Biochemist: The target is a ubiquitin-like domain-containing protein from Percomorphaceae.

Target sequence: MGKIYQVVVHGLRGEKMIIDLCNTEEQMQKMTVLQLKEKIAQRLPESAGEESLRLIFTDKMLDEDSKLLSEYGIQNLSVIHMVIKVPGGLQMSPQPSAL

Starting antibody Fv, numbered sequentially along each chain: VH: EVQLVESGGGLIQPGGSLRLSCVVSGFTVSKSAISWIRQAPGKGLEWVSVIYSEGKTHYADSVKGRFTISRDSSQNTLYLQMNSLRAEDTAVYYCARLLVLRPAWGQGTLVTVSS VL: DIQMTQSPSPLSASVGDRVTITCQASQDISNWLNWYQQKPGKAPKLLIHDATTLQAGVPSRFSGSGSGTDFTFTISSLQPEDIATYYCQQSLGLPITFGGGTKVEIK

Backbone model:
């Protein structure tokens, strides 16, 4: 029937989630960072909320909730990286380049 | 536990001004999008305004230019400054966190605009 | 603006009846639809989000269905404590808009 516009969310340990956002290109262009965070939070354990999510697209942090995904260049099937901030400050560790 | 408590409602004449307060506990007011929603007696729900965590604001057309949403992070409090009040602004005003997985509503404060 | 049209309003039913409330959006809202219950003198309570997903602690007699423009809220067997006004609400865009409400009463 209609197209489903989605993003692919990758977690730190290789988790993948496909997040359905909307049915039209026009609505995809107007989707906000906060709306994306809400959809992601629904798929997470109860201990994780929108405030604990850190989302990254390419080299940009999605840190303004009212900003449109399209302002970051996010479009259908874009890959978003997710980090969940936990008590004690555990976050994504950089991978060393030397072996 | 999340709680939102509105205050500042009352009886005011048309053209008057009133400031509503919403004291928030269980989360930080500056880390969520928080809205004002109103309900006229015997009527449905109408969204009034939102302030996002980064401070961006939006208003319903019916109140734009007359109402101002703001917050004070040190008191964990949301405000609605209402100017140039009209009879059609008569309603119970709720503060609410709506754009999240677990929305929360206050119990409301009544504003009556009458001669 | 996205207009939400809700029917019937009001609705009278007997305890044990299946109750169905419909909500139609003026444009495609995908599944960005919530259902609220409001009892007199109380704030609205969220029952269903994303058209079909029950909030934790909400009885299983409540359900939602639909996507796009046409949505349905169902109480499979009406209980006395379900007497309330029910609202649909779209959360796709600003302004956030609500249906006009359906007051459910006992015959």
């Amino acid at each position: 029937m209609g197209k489903i516009y989605q993003v692919v969310v990758h977690g730190l340990r290789g988790e993948k989630m496909i997040i359905d956002l909307c049915n039209t290109e026009e609505q995809m262009q107007k989707m906000t960072v906060l709306q994306l965070k809400e959809k992601i939070a629904q798929r997470l354990p109860e201990s994780a909320g929108e405030e604990s999510l850190r989302l990254i697209f390419t080299d940009k942090m999605l840190d303004e909730d009212s900003k449109l995904l399209s302002e970051y260049g996010i479009q259908n099937l874009s890959v978003i990286h997710m980090v969940i901030k936990v008590p004690g400050g555990l976050q994504m560790s950089p991978q060393p380049s030397a072996l | 536990e999340v709680q939102l408590v509105e205050s500042g409602g009352g009886l005011i004449q048309p053209g008057g001004s009133l400031r509503l307060s919403c004291v928030v506990s269980g989360f930080t007011v500056s880390k969520s999008a928080i809205s004002w929603i109103r309900q006229a007696p015997g009527k449905g729900l109408e969204w009034v305004s939102v302030i996002y965590s980064e401070g961006k604001t939006h208003y319903a057309d019916s109140v734009k230019g007359r109402f101002t949403i703001s917050r004070d992070s040190s008191q964990n409090t949301l405000y609605l400054q209402m100017n140039s009040l009209r009879a059609e602004d008569t309603a119970v005003y709720y503060c609410a966190r709506l754009l999240v997985l677990r929305p929360a509503w206050g119990q409301g404060t009544l504003v009556t605009v009458s001669s | 603006d996205i207009q939400m049209t809700q029917s019937p309003s009001p609705l009278s039913a007997s305890v044990g009846d299946r109750v169905t409330i419909t909500c139609q959006a003026s444009q495609d809202i995908s599944n960005w639809l919530n259902w609220y219950q409001q009892k007199p003198g109380k704030a609205p309570k969220l029952l269903i989000h994303d058209a079909t997903t029950l909030q934790a602690g909400v009885p299983s007699r409540f359900s939602g269905s639909g996507s796009g423009t046409d949505f349905t809220f169902t109480i499979s067997s009406l209980q006395p404590e379900d007497i309330a006004t029910y609202y649909c609400q779209q959360s796709l865009g600003l302004p956030i808009t609500f249906g006009g409400g359906t007051k459910v009463e006992i015959k």

Structural biologist: All the structures and binding outcomes here are computer predictions, not measurements.

Biochemist: What does L:N31→T do, in light-chain CDR-L1?

Structural biologist: The asparagine hydrogen-bonds to target K39. With threonine, predicted affinity increases, making this the running best. The K39 bond remains, H:R102 in the heavy chain gains a bond to the target's E46 backbone, and L:D50 trades its bond to target Q42 for packing. These shifts don't clearly explain the gain.

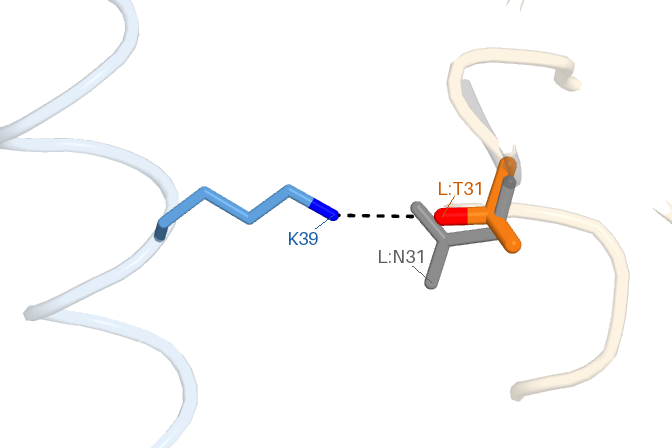
L:N31→T near K39, with the old side chain gray, the new one orange and target residues blue. Dashes in these pictures mark polar contacts in a single prediction; the text counts only contacts that most of the models share.

Biochemist: And next door, L:W32→F?

Structural biologist: The tryptophan packs against target M31, Q35 and K39 and hydrogen-bonds to the L21 backbone. The mutant ranks worse, so tryptophan stays. Phenylalanine preserves the packing but has no ring NH to donate to L21, which probably costs more than a new bond from L:D28 to target Q27 returns.

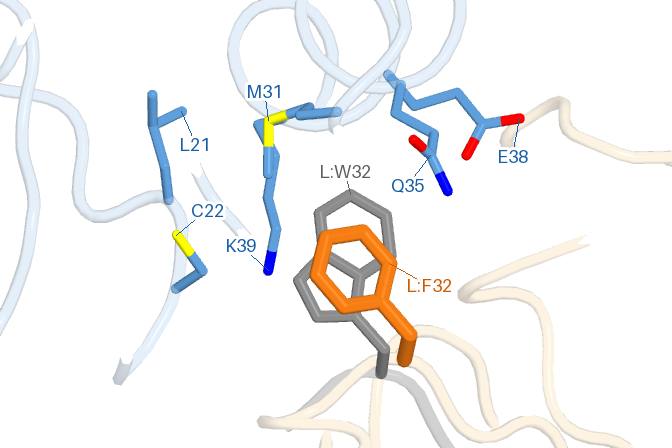
L:W32→F with target L21, M31, Q35 and K39.

Biochemist: How about H:Y52→L + L:G93→T?

Structural biologist: H:Y52, in CDR-H2, rests against target L34, D65 and S66, while the CDR-L3 glycine only grazes Q35. The pair is predicted to be severely damaging and is dropped. No reliable bound arrangement emerges, so I can't tell whether losing the ring or replacing the flexible glycine is responsible.

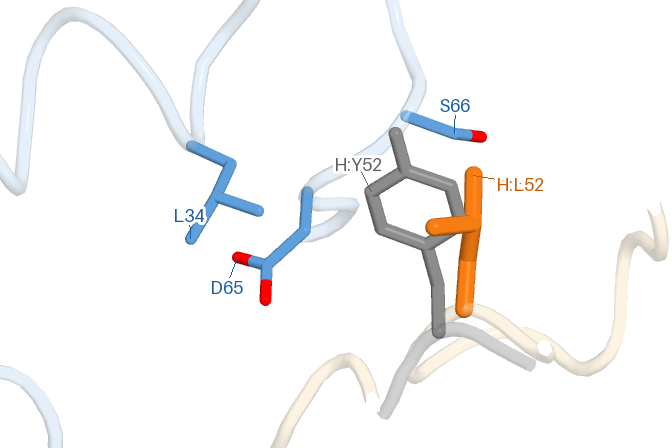
H:Y52→L with target L34, D65 and S66.

Biochemist: What happens with L:S30→N + L:L92→I?

Structural biologist: The CDR-L1 serine lies against target C22. The CDR-L3 leucine packs on target Q27, and its backbone bonds to Q35. This mutant ranks better, and both substitutions enter the running best. Isoleucine keeps leucine's contacts, while the longer asparagine adds packing and a hydrogen bond to target N23. That may help, but the two effects can't be separated.

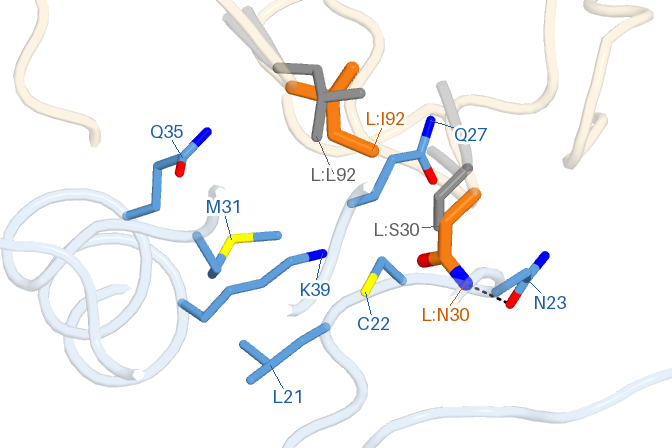
L:S30→N + L:L92→I with target C22, N23, Q27 and Q35.

Biochemist: And H:E54→Q + L:S91→Q?

Structural biologist: In CDR-H2, the glutamate packs against target E64 and S66 and bonds to the D65 and S66 backbones and the S66 side chain, despite the like charge of E64. L:S91, in CDR-L3, bonds to target Q35 through its backbone. The mutant is far less likely to bind, by the model, and is set aside. Its placement is too uncertain to read contacts from, and either substitution could be responsible.

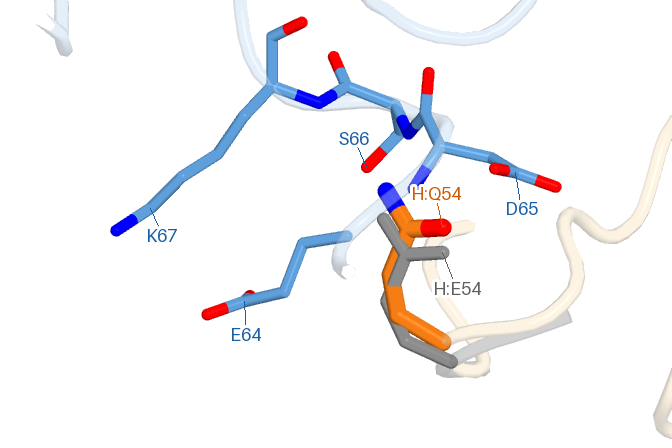
H:E54→Q laid onto the earlier design's pose, with target E64, D65, S66 and K67.

Biochemist: What about L:D28→Y, in CDR-L1?

Structural biologist: The aspartate packs against and hydrogen-bonds to target N23, and its backbone bonds to Q27. Predicted affinity decreases sharply, so aspartate remains. Tyrosine keeps only the backbone bond, and L:N30 loses its hold on N23 too. A bulky ring seems to disrupt a polar network suited to short side chains.

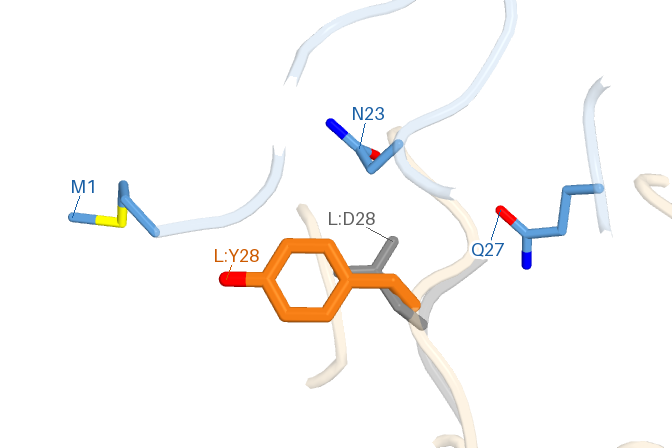
L:D28→Y with target M1, N23 and Q27.

Biochemist: How does L:W32→N fare?

Structural biologist: This replaces the tryptophan that bonds to target L21 and covers M31, Q35 and K39. It ranks far worse and isn't kept. Asparagine still bonds to L21 and adds a bond to K39, but the packing disappears, as does the L:T31 bond to K39. Taken with phenylalanine, this suggests the site needs both a broad ring and a hydrogen-bond donor.

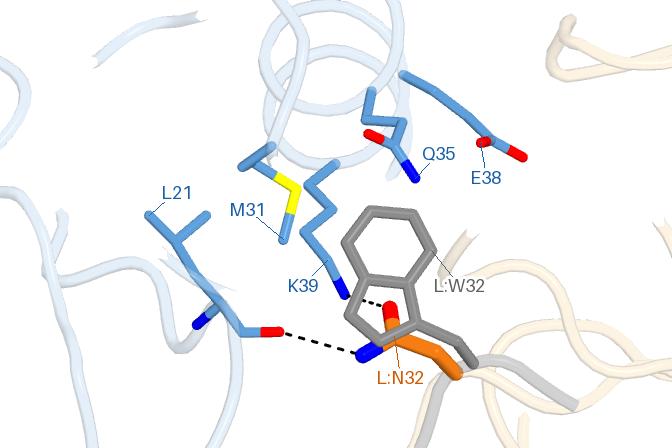
L:W32→N with target L21, M31, Q35 and K39.

Biochemist: And L:D50→E, in CDR-L2?

Structural biologist: The aspartate forms a salt bridge with target K39 and leans on Q42. The mutant is expected to be a weaker binder, leaving the running best unchanged. Glutamate keeps both interactions and also packs on K39, so the contacts don't explain the loss. Its longer, more flexible side chain may be costlier to hold in place.

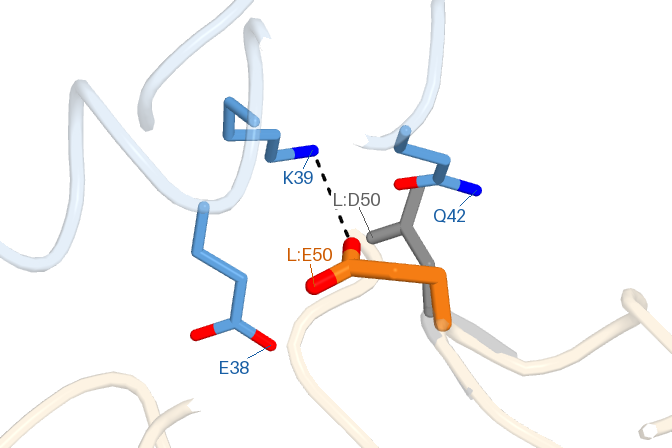
L:D50→E with target E38, K39 and Q42.

Biochemist: What does L:I92→D do?

Structural biologist: Isoleucine packs against target Q27, with its backbone bonded to Q35. Aspartate is predicted to be highly damaging, and isoleucine stays. The model finds no dependable pose. Plausibly, a short charged group is a poor replacement where a hydrophobic one lay against the target.

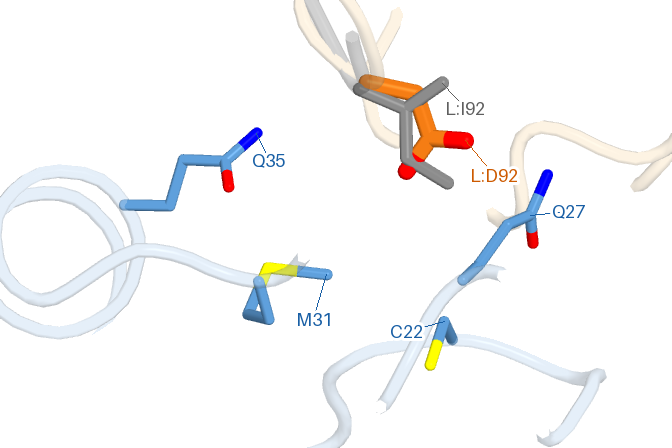
L:I92→D laid onto the earlier design's pose, with target C22, Q27, M31 and Q35.

Biochemist: And H:E54→N by itself?

Structural biologist: The glutamate supplies those hydrogen bonds to target D65 and S66, beside E64. With asparagine the design ranks far worse, so it is discarded. Again there is no trustworthy pose. Since the glutamine-containing mutant also ranks poorly, I suspect the carboxylate is valuable as an acceptor for the target loop's backbone NH groups, outweighing the nearby repulsion.

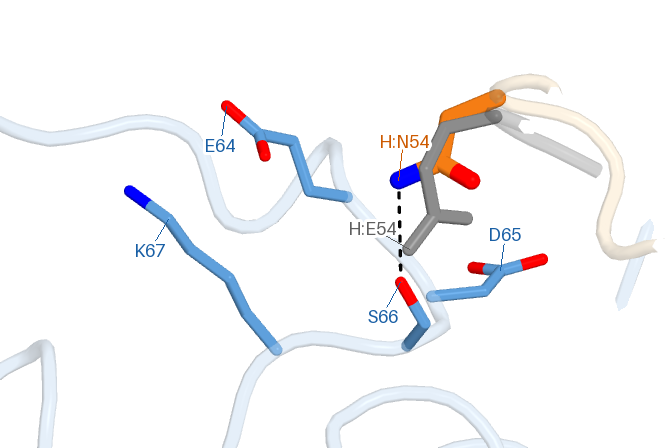
H:E54→N with target E64, D65, S66 and K67.

Biochemist: How about L:S91→L?

Structural biologist: The serine's contact is its backbone bond to target Q35. Leucine is predicted to be tolerated, ranking about the same, and the running best keeps serine. The bond survives and nothing is added, so there appears to be room for a larger side chain.

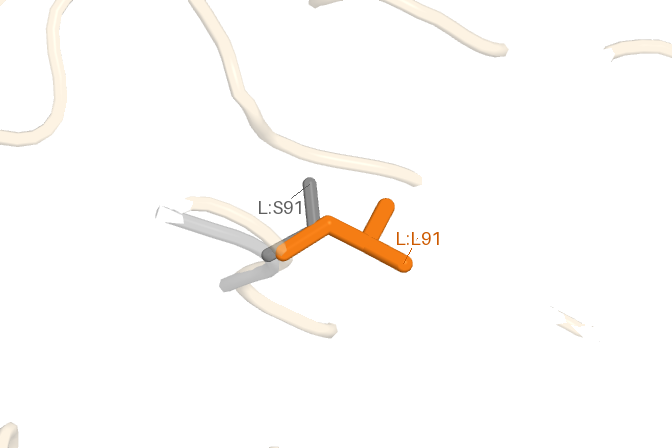
L:S91→L, with no target residue close enough to be drawn.

Biochemist: And L:S91→R at the same position?

Structural biologist: Again we start from serine and its backbone bond to Q35. Arginine is predicted to be advantageous and joins the running best. It keeps that bond and forms a salt bridge with target E38, so length combined with positive charge is the likely benefit. In CDR-H3, H:L99 now packs on E38, the H:V100 backbone bonds to it, and H:R102 pairs with target E50. Meanwhile L:T31 loses its K39 bond and L:D50 its Q42 packing.

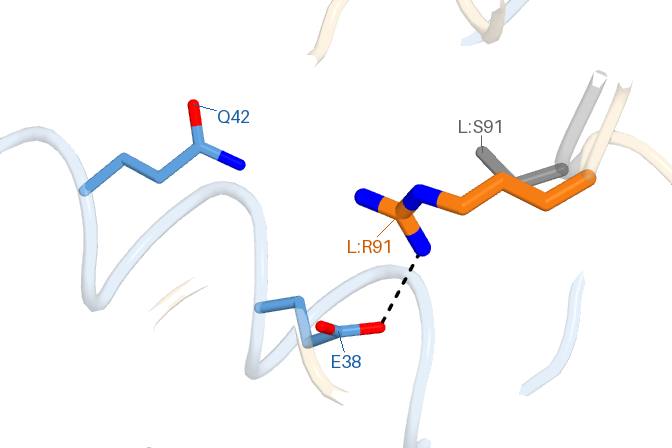
L:S91→R with target E38 and Q42.

Biochemist: What about L:N30→S + L:W32→N?

Structural biologist: L:N30 touches target C22 and N23 and bonds to the latter, while L:W32 bonds to L21 and covers M31, Q35 and K39. Predicted affinity decreases steeply, and neither substitution is retained. Serine keeps only the C22 contact, and the new asparagine bonds to L21 and K39 without the ring's packing. L:W32→N alone ranks far worse in the earlier background, so it may account for this loss.

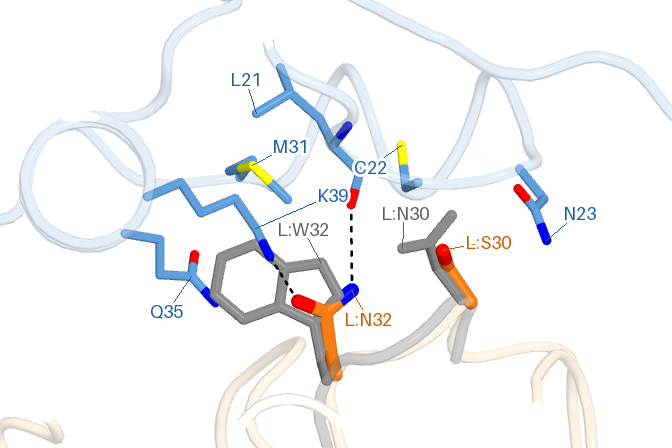
L:N30→S + L:W32→N with target L21, C22, N23, M31, Q35 and K39.

Biochemist: And H:Y52→W + L:N30→S?

Structural biologist: The tyrosine sits against target L34, D65 and S66, and the asparagine against C22 and N23. Predicted affinity is essentially unchanged, and so the running best stands. Tryptophan covers the same patch, while serine only brushes L21, C22 and N23. Either both substitutions are near neutral or one offsets the other, so the L:N30 bond to N23 may not be essential.

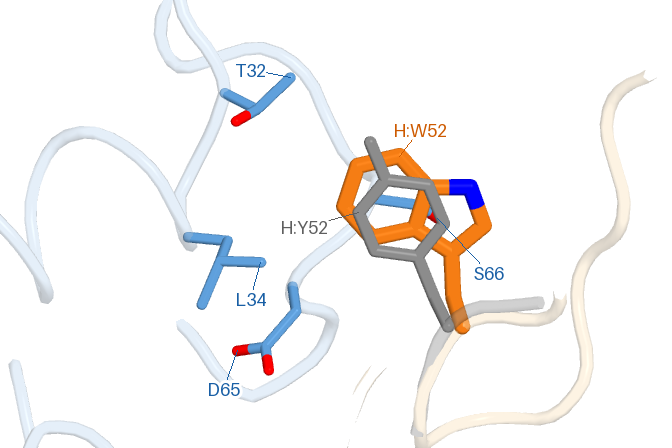
H:Y52→W with target T32, L34, D65 and S66.

Biochemist: What happens with L:Q27→H + L:I92→Q?

Structural biologist: L:Q27, in CDR-L1, makes only glancing contact with the target's own Q27. L:I92 packs against that same residue and bonds to Q35 through its backbone. The mutant is less likely to bind, by the model, and isn't adopted. Histidine makes no stable contact, and glutamine keeps the backbone bond but loses the packing. That fits a hydrophobic preference at L:92, though neither substitution is isolated.

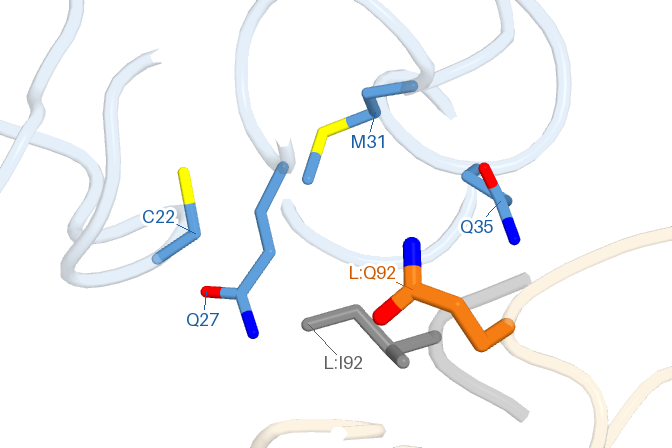
L:I92→Q with target C22, Q27, M31 and Q35.

Biochemist: Which design is best overall?

Structural biologist: The one carrying L:S30→N + L:N31→T + L:S91→R + L:L92→I. It ranks far better than the start, and its predicted interface is confident.

Final sequence: VH: EVQLVESGGGLIQPGGSLRLSCVVSGFTVSKSAISWIRQAPGKGLEWVSVIYSEGKTHYADSVKGRFTISRDSSQNTLYLQMNSLRAEDTAVYYCARLLVLRPAWGQGTLVTVSS VL: DIQMTQSPSPLSASVGDRVTITCQASQDINTWLNWYQQKPGKAPKLLIHDATTLQAGVPSRFSGSGSGTDFTFTISSLQPEDIATYYCQQRIGLPITFGGGTKVEIK

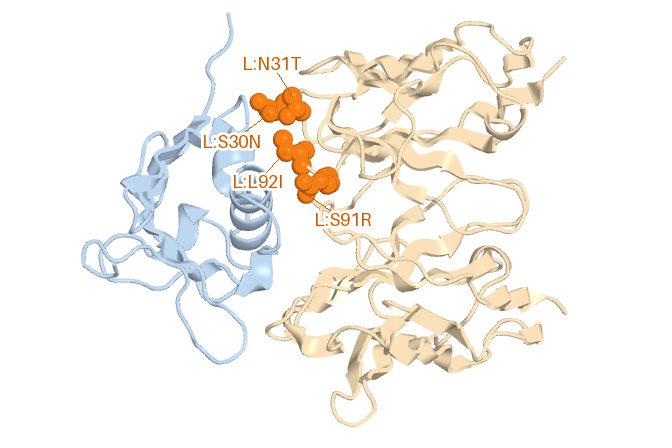
The whole final complex, target pale blue and binder pale orange, with side chains that differ from the start as orange spheres.

Biochemist: So what does this target want from a binder?

Structural biologist: Along the target helix bearing Q35, E38 and K39, the predictions favor tryptophan at L:32 for packing and for its bond to nearby L21, arginine at L:91 opposite E38, and aspartate at L:50 opposite K39. Threonine is preferred to asparagine at L:31, for unclear reasons. Around N23 and Q27, they favor aspartate at L:28 and a branched hydrophobic residue at L:92, with weaker evidence for asparagine at L:30.

At the target's E64 to S66 loop, they favor glutamate at H:54 and probably an aromatic ring at H:52. CDR-H3 adds packing through H:L99 and H:L101 and salt bridges from H:R102 to target E50 and E51, though no mutant probes those positions.

The predictions argue against shrinking L:W32, putting a bulky ring at L:28, lengthening L:D50, placing an acid at L:92, or neutralizing H:E54 merely because acidic target residues lie nearby.